# Substitutions in an antibody Fv directed at a Peptoniphilus DUF1659 protein

The starting design was an antibody Fv that sat across a helix and a neighbouring strand of a DUF1659 domain-containing protein from Peptoniphilus. All structures and binding effects described here came from computation, not experiment.

Target sequence: MAVNVNDKKIMLKTVTSNTNPDGTVKKRSITVRNIDNNATNDSLYALSKGVGSLVDGSLASSSKITEEVFEEQA

Starting design: VH: EVQLVQSGAEVKKPGSSVKVSCKASGGTLSSDWASWVRQAPGQGLEWMGVIVLVENLANYAQKFQGRVTITADESTSTAYMELSSLRSEDTAVYYCARYRRGRTGRLFIAYWGQGTLVTVSS VL: NFMLTQPHSVSESPGKTVTISCTRSSGSIDSSPVQWYQQRPGSAPTTVIYDGSNRPSGVPDRFSGSIDSSSNSASLTISGLKTEDEADYYCQSLEESNLNLVFGGGTKLTVL

In silico complex, binder last:
Amino acid sequence: MAVNVNDKKIMLKTVTSNTNPDGTVKKRSITVRNIDNNATNDSLYALSKGVGSLVDGSLASSSKITEEVFEEQA
Amino acid sequence: EVQLVQSGAEVKKPGSSVKVSCKASGGTLSSDWASWVRQAPGQGLEWMGVIVLVENLANYAQKFQGRVTITADESTSTAYMELSSLRSEDTAVYYCARYRRGRTGRLFIAYWGQGTLVTVSS
Amino acid sequence: NFMLTQPHSVSESPGKTVTISCTRSSGSIDSSPVQWYQQRPGSAPTTVIYDGSNRPSGVPDRFSGSIDSSSNSASLTISGLKTEDEADYYCQSLEESNLNLVFGGGTKLTVL
């Protein structure tokens, strides 16, 4: 049985971190959805750096998330 | 000082599209981020989407996904917003807003265009 | 997926102090920076506070912003009220999961 990719979605996950005055670390995750499938890795990383400037904290990681929806081949 | 100048008012029929431009001039911009925000008569501010001009990457509010396209020409420091399938409830003033980096390192909206009235009527 | 709730209107006399509240409905007010905008009738908005409490260049120091984590709210305080402060005021935060800007409903300030 063969399957096809019916749909492909790209998302950008940005993790930011803060160090509190007491030395503990606070992290948060921000996901941008509906990214153009043609977006380059360089452009996605640049977007994560800007996201780090929109929220509290500094950039800890930047990840591309790809979801591929499978469908049975007719 | 940075100034944002938007294209002029438009009157549109339902079902058509409108494209509003926003050109930045004067001063030095520290950021290539821009948002589009609209305001219906007598109503509050409503965010439509954001673009990073140099990357030409846009992110849209879910309400407008599929109807709005935000683009940029980085070489002229101009952002564009196009809204399609217009309805009477799309009658609003459309603002472009450009970001700057503040002394805290945060990006914030520092400059607003004068607004563009788009009237959708039959 | 949150709302920012502001009073519909506030009023106060010239020279006095007014505080405009902005309450976040779900999630923490501390999750994202809060901005404040002033919009005079017929004009574009202008930014008066960014990142909770910071003033852009040119904004008088009688405008101040604060965050109260216990009430899950932000506040804009205007001291020494002037008639030119009569305007609509909007708070704004970021829905962190998708970078959507969320505006409060706005507060009409009347200076009487």

Heavy- and light-chain residues carry the prefixes H: and L:, and target residues carry none. Numbering is sequential along each chain.

The heavy chain covered the helix. H:W33 lay against L47, G50, V51 and L54, with H:Y99 and H:L107 also meeting L54. Toward one end, H:E55 hydrogen-bonded to S43 and H:L57 touched S43 and L47; past the other, H:R106 formed a salt bridge with D56. The light chain followed the strand, making hydrogen bonds from its backbone to R28 and T31, while L:L99 rested against I30, V32 and V51. Each step modified the incumbent, the best design up to that point, and was ranked against it.

## 1. H:R106T and L:S97E

H:R106T in CDR-H3 and L:S97E in CDR-L3 gave a predicted gain, and both were carried forward. The arginine had lain along L54, V55 and D56, bonding to the V55 backbone as well as pairing with D56. Threonine made only a hydrogen bond to D56. L:E97 preserved the backbone pairing with T31, and its neighbour L:N98 acquired a hydrogen bond to R33. The salt bridge thus appeared dispensable, although neither substitution could be credited individually.

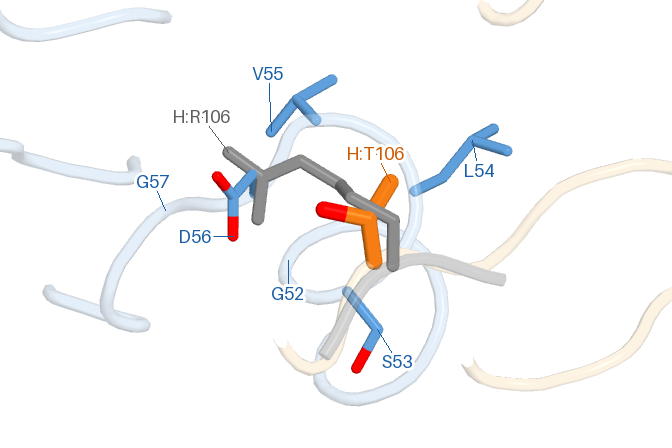
H:R106T beside L54, V55 and D56, with the old side chain in gray, the new one in orange and target residues in blue. Here and below, any dashes link polar atoms that lie close in one sampled model; the text follows the consensus of the predictions, so the two can differ.

## 2. H:T104K and H:T106W

The CDR-H3 pair H:T104K and H:T106W ranked far lower. In the incumbent, H:T104 had grazed D56 and H:T106 had hydrogen-bonded to it. The variant could not be placed reliably on the target, so its contacts were unknown. A rigid indole may fit poorly where threonine and flexible arginine had both been accommodated, but the lysine could also have been responsible.

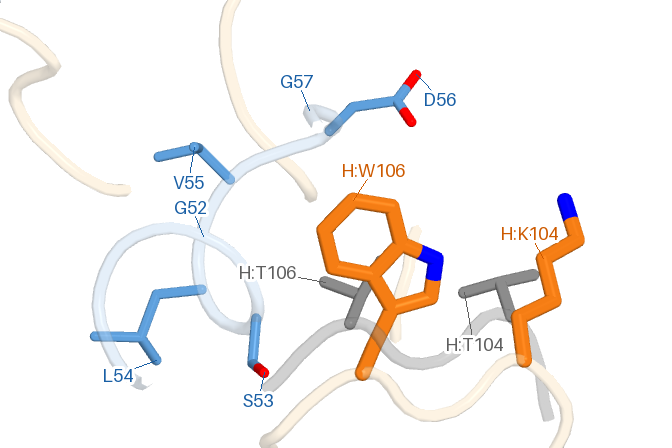
H:T104K and H:T106W beside the target segment from G52 to G57.

## 3. H:Y99L and L:L94K

A large predicted loss followed H:Y99L in CDR-H3 and L:L94K in CDR-L3. Both original side chains had leaned on L54, and no dependable binding mode emerged without them. Removing an aromatic ring and bringing a charge toward the same leucine plausibly disrupted its nonpolar surroundings, since lysine is costly to bury without a partner.

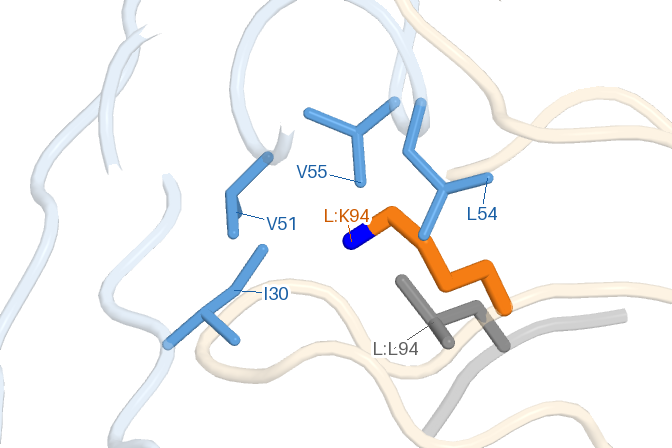
L:L94K near I30, V51, L54 and V55, with the variant superimposed on the incumbent's pose.

## 4. H:W33Y and H:L107Q

Combining H:W33Y in CDR-H1 with H:L107Q in CDR-H3 produced a design that ranked far lower. The tryptophan had spanned the helix from L47 to L54, while the leucine had touched G50, S53 and L54 and bonded to S53 backbone to backbone. The variant's position was uncertain. Both replacements offer less nonpolar surface, which probably suited this face of the helix poorly.

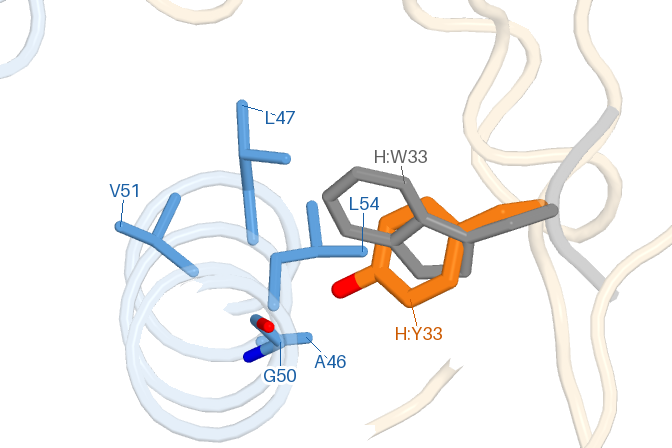
H:W33Y facing A46, L47, G50, V51 and L54.

## 5. H:V52L

H:V52L in CDR-H2 ranked higher and became the incumbent. Valine had scarcely reached L47, whereas leucine, longer by one carbon, packed against it. Elsewhere, H:L57 gained contact with A39, and L:L99 with I30 and L54. The H:T106 bond to D56 disappeared, as did the contact of H:L107 with G50 and its backbone bond to S53. Better filling of the space beside L47 seemed to outweigh these losses.

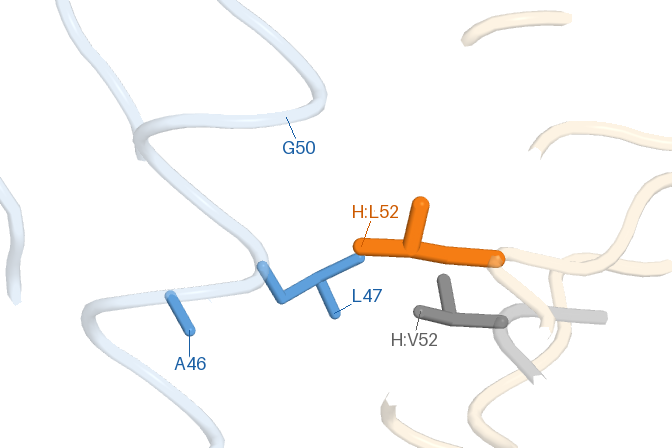
H:V52L next to A46, L47 and G50.

## 6. L:L99Y

L:L99Y in CDR-L3 caused a large predicted loss. Leucine had bridged strand and helix by touching I30, V51 and L54. Tyrosine retained I30 and L54 but exchanged V51 for V32, and the backbone bond to T31 passed from L:E97 to L:Y99. L:E96 also stopped packing against R28. The larger, flat ring probably could not settle where leucine had, shifting the loop along the strand.

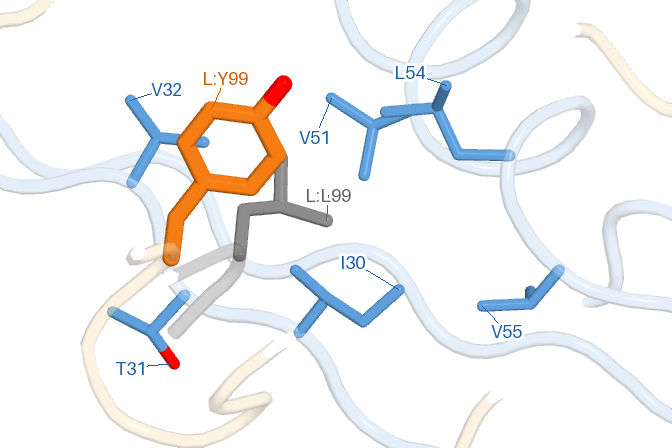
L:L99Y among I30, T31, V32, V51 and L54.

## 7. H:L57I and L:E96H

Together, H:L57I in CDR-H2 and L:E96H in CDR-L3 yielded a predicted gain and entered the incumbent. Isoleucine stayed on L47 but traded A39 and S43 for the more hydrophobic I35. Histidine replaced the glutamate's salt bridge to R28 with a hydrogen bond, still lay against that arginine, and also reached V55. H:Q65 lost its contact with N34, and H:R101 its bond to S53. Improved nonpolar packing at either substituted site could have accounted for the gain.

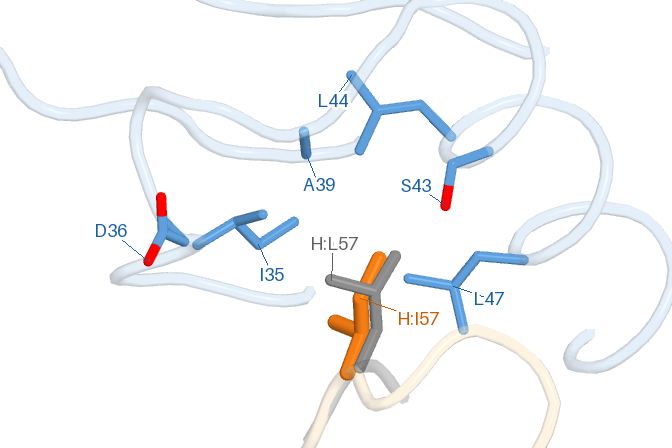
H:L57I near I35, A39, S43 and L47.

## 8. L:S31Y

With L:S31Y in CDR-L1, the design ranked lower. Both residues bonded to R28 through the backbone, and the added ring found no contact of its own. Across the interface, H:I57 left I35 and L47 for S43, and H:W33 lost V51, although H:L107 regained G50. Those distant changes may have mattered, but the local contacts did not explain the result.

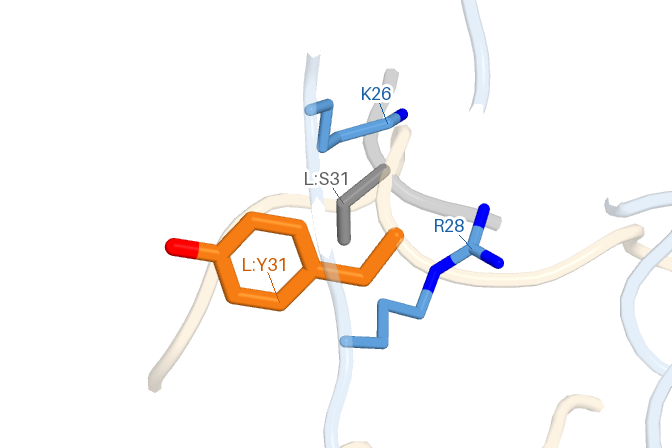
L:S31Y alongside K26 and R28.

## 9. H:W33F

On its own, H:W33F brought a large predicted loss. In the incumbent, tryptophan had covered G50, V51 and L54 and hydrogen-bonded to the G50 backbone. Phenylalanine touched L47, G50 and L54 but missed V51 and had no side-chain donor for the bond. Because glycine leaves the helix backbone accessible, this site probably suited the indole's combination of a broad face and an NH group.

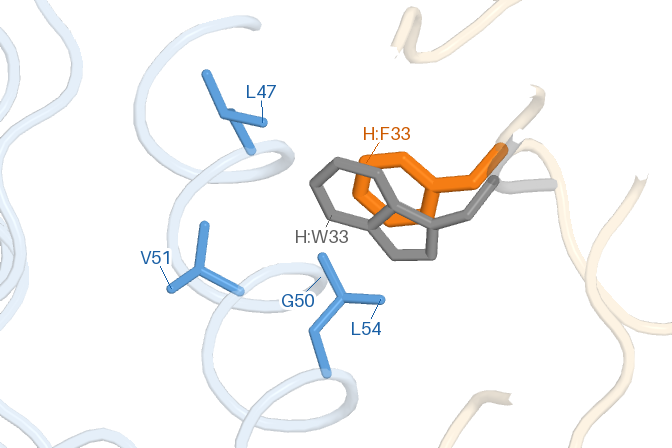
H:W33F facing L47, G50, V51 and L54.

## 10. H:W33F and L:H96E

H:W33F paired with L:H96E ranked far lower. Phenylalanine again lacked the G50 bond and the V51 contact. The returning glutamate only brushed R28, I30 and T31, recovering neither its earlier salt bridge nor the histidine's contact with V55. Since H:W33F alone had already caused a large loss, the glutamate's share was unclear.

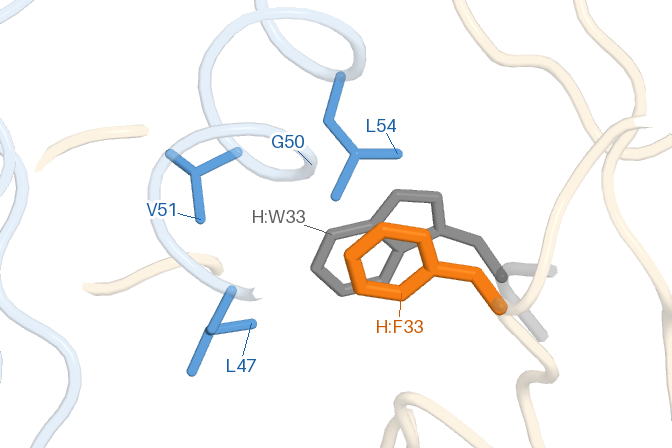
H:W33F in the paired variant, shown with L47, G50, V51 and L54.

## 11. L:L94P and L:N98Q

The CDR-L3 substitutions L:L94P and L:N98Q led to a large predicted loss. Proline maintained the leucine's contact with V55, but glutamine merely skimmed I30, T31 and R33, without the asparagine's hydrogen bond to R33. Within the same loop, L:H96 lost its bond to R28 and L:L99 withdrew from I30 and V51. This spread suggested a change in loop shape, arising from proline's restricted backbone, the longer amide side chain, or both.

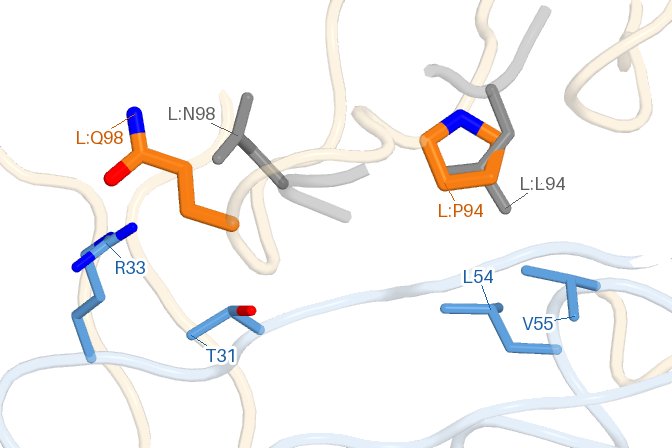
L:L94P and L:N98Q with T31, R33, L54 and V55.

## 12. H:L52E and L:P33R

The variant carrying H:L52E in CDR-H2 and L:P33R in CDR-L1 ranked far lower. Glutamate still lay against L47, and arginine bonded to the L54 backbone where proline had made no persistent contact. Further hydrogen bonds appeared from H:Q65 to N34 and from H:R101 to S53. Placing a carboxylate against a leucine probably cost more than these bonds returned, though removing the proline may also have loosened CDR-L1.

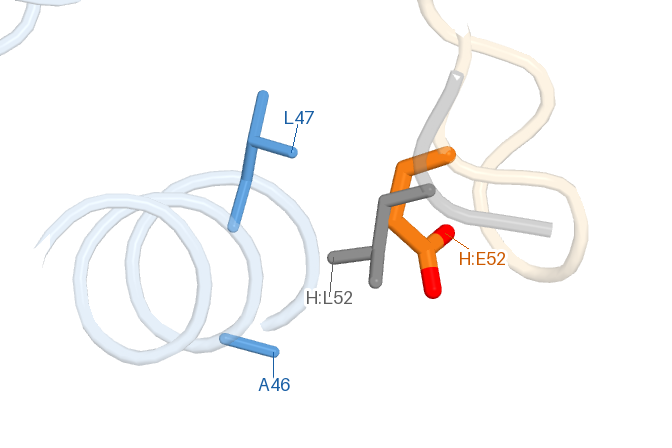
H:L52E beside A46 and L47.

## 13. L:H96S

L:H96S resulted in a large predicted loss. Serine touched I30 but reproduced neither the histidine's hydrogen bond to R28 nor its packing against R28 and V55. H:I57 also lost I35. This isolated substitution suggested that the position needed enough reach to engage R28, as histidine did and glutamate had in an earlier incumbent.

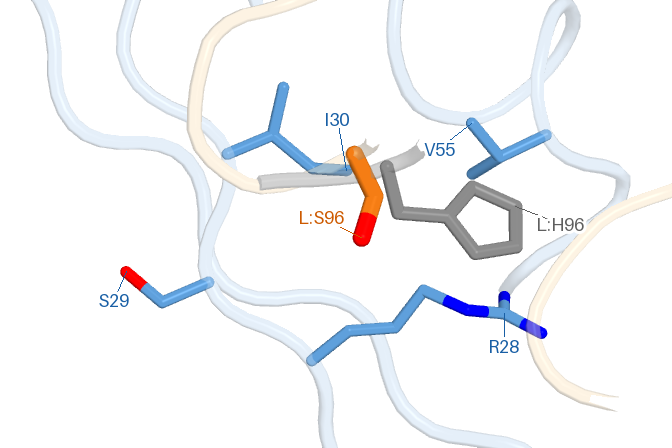
L:H96S near R28, S29, I30 and V55.

## 14. H:Y99T and L:N98W

After H:Y99T and L:N98W, the design ranked far lower. The tyrosine had rested on L54 and the asparagine had bonded to R33, but the modelled variant complex was too uncertain to interpret. As in steps 3 and 11, changes at these positions accompanied a large loss. Threonine may have been too short and tryptophan too bulky, although neither position was tested alone.

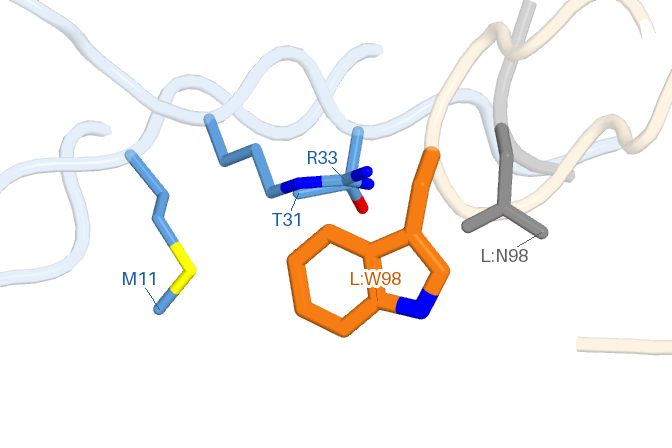
L:N98W with M11, T31 and R33.

## 15. H:W33F and H:E55D

A large predicted loss came with H:W33F and the CDR-H2 substitution H:E55D. Phenylalanine touched only G50 and L54, again without the hydrogen bond. Aspartate kept the glutamate's bond to S43 but, being one methylene shorter, no longer packed against S43 and A46. The tryptophan replacement could have sufficed to explain the outcome.

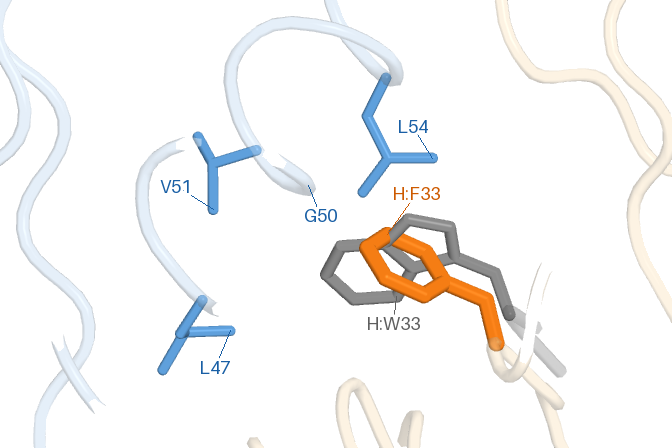
H:W33F shown against L47, G50, V51 and L54.

## 16. H:L52V and H:E55D

H:L52V and H:E55D, both in CDR-H2, ranked far lower in combination. Valine still contacted L47 in this model, while aspartate again held the S43 bond and gave up packing against S43 and A46. Step 5 had favored leucine over valine, so shortening both side chains plausibly loosened the fit at this end of the helix.

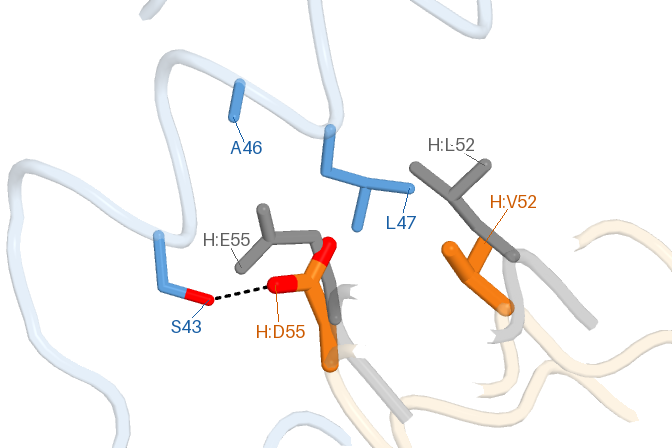
H:L52V and H:E55D beside S43, A46 and L47.

## 17. H:E55D and L:H96E

Introducing H:E55D with L:H96E gave a large predicted loss. The original residues had held separate edges of the site, H:E55 at S43 and A46 and L:H96 at R28 and V55. No trustworthy arrangement was obtained for the variant. Both edges may have weakened at once, given the sparser contacts of these replacements in steps 10, 15 and 16.

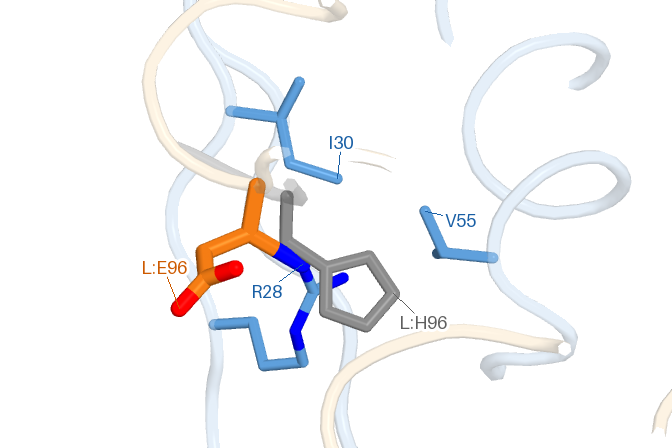
L:H96E near R28, I30 and V55.

## The final design and the target's preferences

The best design overall was the incumbent from step 7, carrying H:V52L, H:L57I, H:R106T, L:E96H and L:S97E. It ranked far higher than the start, and its interface was predicted with confidence.

Final design: VH: EVQLVQSGAEVKKPGSSVKVSCKASGGTLSSDWASWVRQAPGQGLEWMGVILLVENIANYAQKFQGRVTITADESTSTAYMELSSLRSEDTAVYYCARYRRGRTGTLFIAYWGQGTLVTVSS VL: NFMLTQPHSVSESPGKTVTISCTRSSGSIDSSPVQWYQQRPGSAPTTVIYDGSNRPSGVPDRFSGSIDSSSNSASLTISGLKTEDEADYYCQSLEHENLNLVFGGGTKLTVL

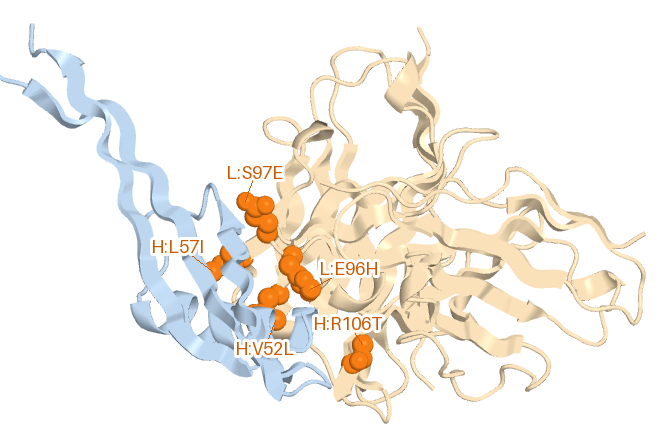
The whole final complex, with the target in pale blue, the binder in pale orange and side chains that differ from the start as orange spheres.

The predictions favored close nonpolar coverage of the helix face formed by L47, G50, V51, L54 and V55. Single substitutions gave the clearest support to H:W33, which covered the helix and bonded to the G50 backbone; H:L52, which reached L47; L:L99, which fitted between strand and helix; and L:H96, which spanned R28 and V55.

Paired substitutions gave less direct support to aromatic H:Y99 and aliphatic H:L107 around L54, L:L94 against V55, and H:I57 between I35 and L47. At the rim, the favored design used polar side chains of suitable length, with H:E55 at S43, H:T106 at D56 and L:N98 at R33. L:S31 and L:E97 held the strand through their backbones.

The predictions disfavored smaller side chains at the main packing positions and tyrosine in place of L:L99 or L:S31. With less certainty, they also disfavored charges beside L47 or L54 and proline in place of L:L94. Extra hydrogen bonds were a poor guide, since many lower-ranked variants regained bonds to S53. Predicted binding appeared to depend more on a snug hydrophobic centre, with polar contacts arranged around it.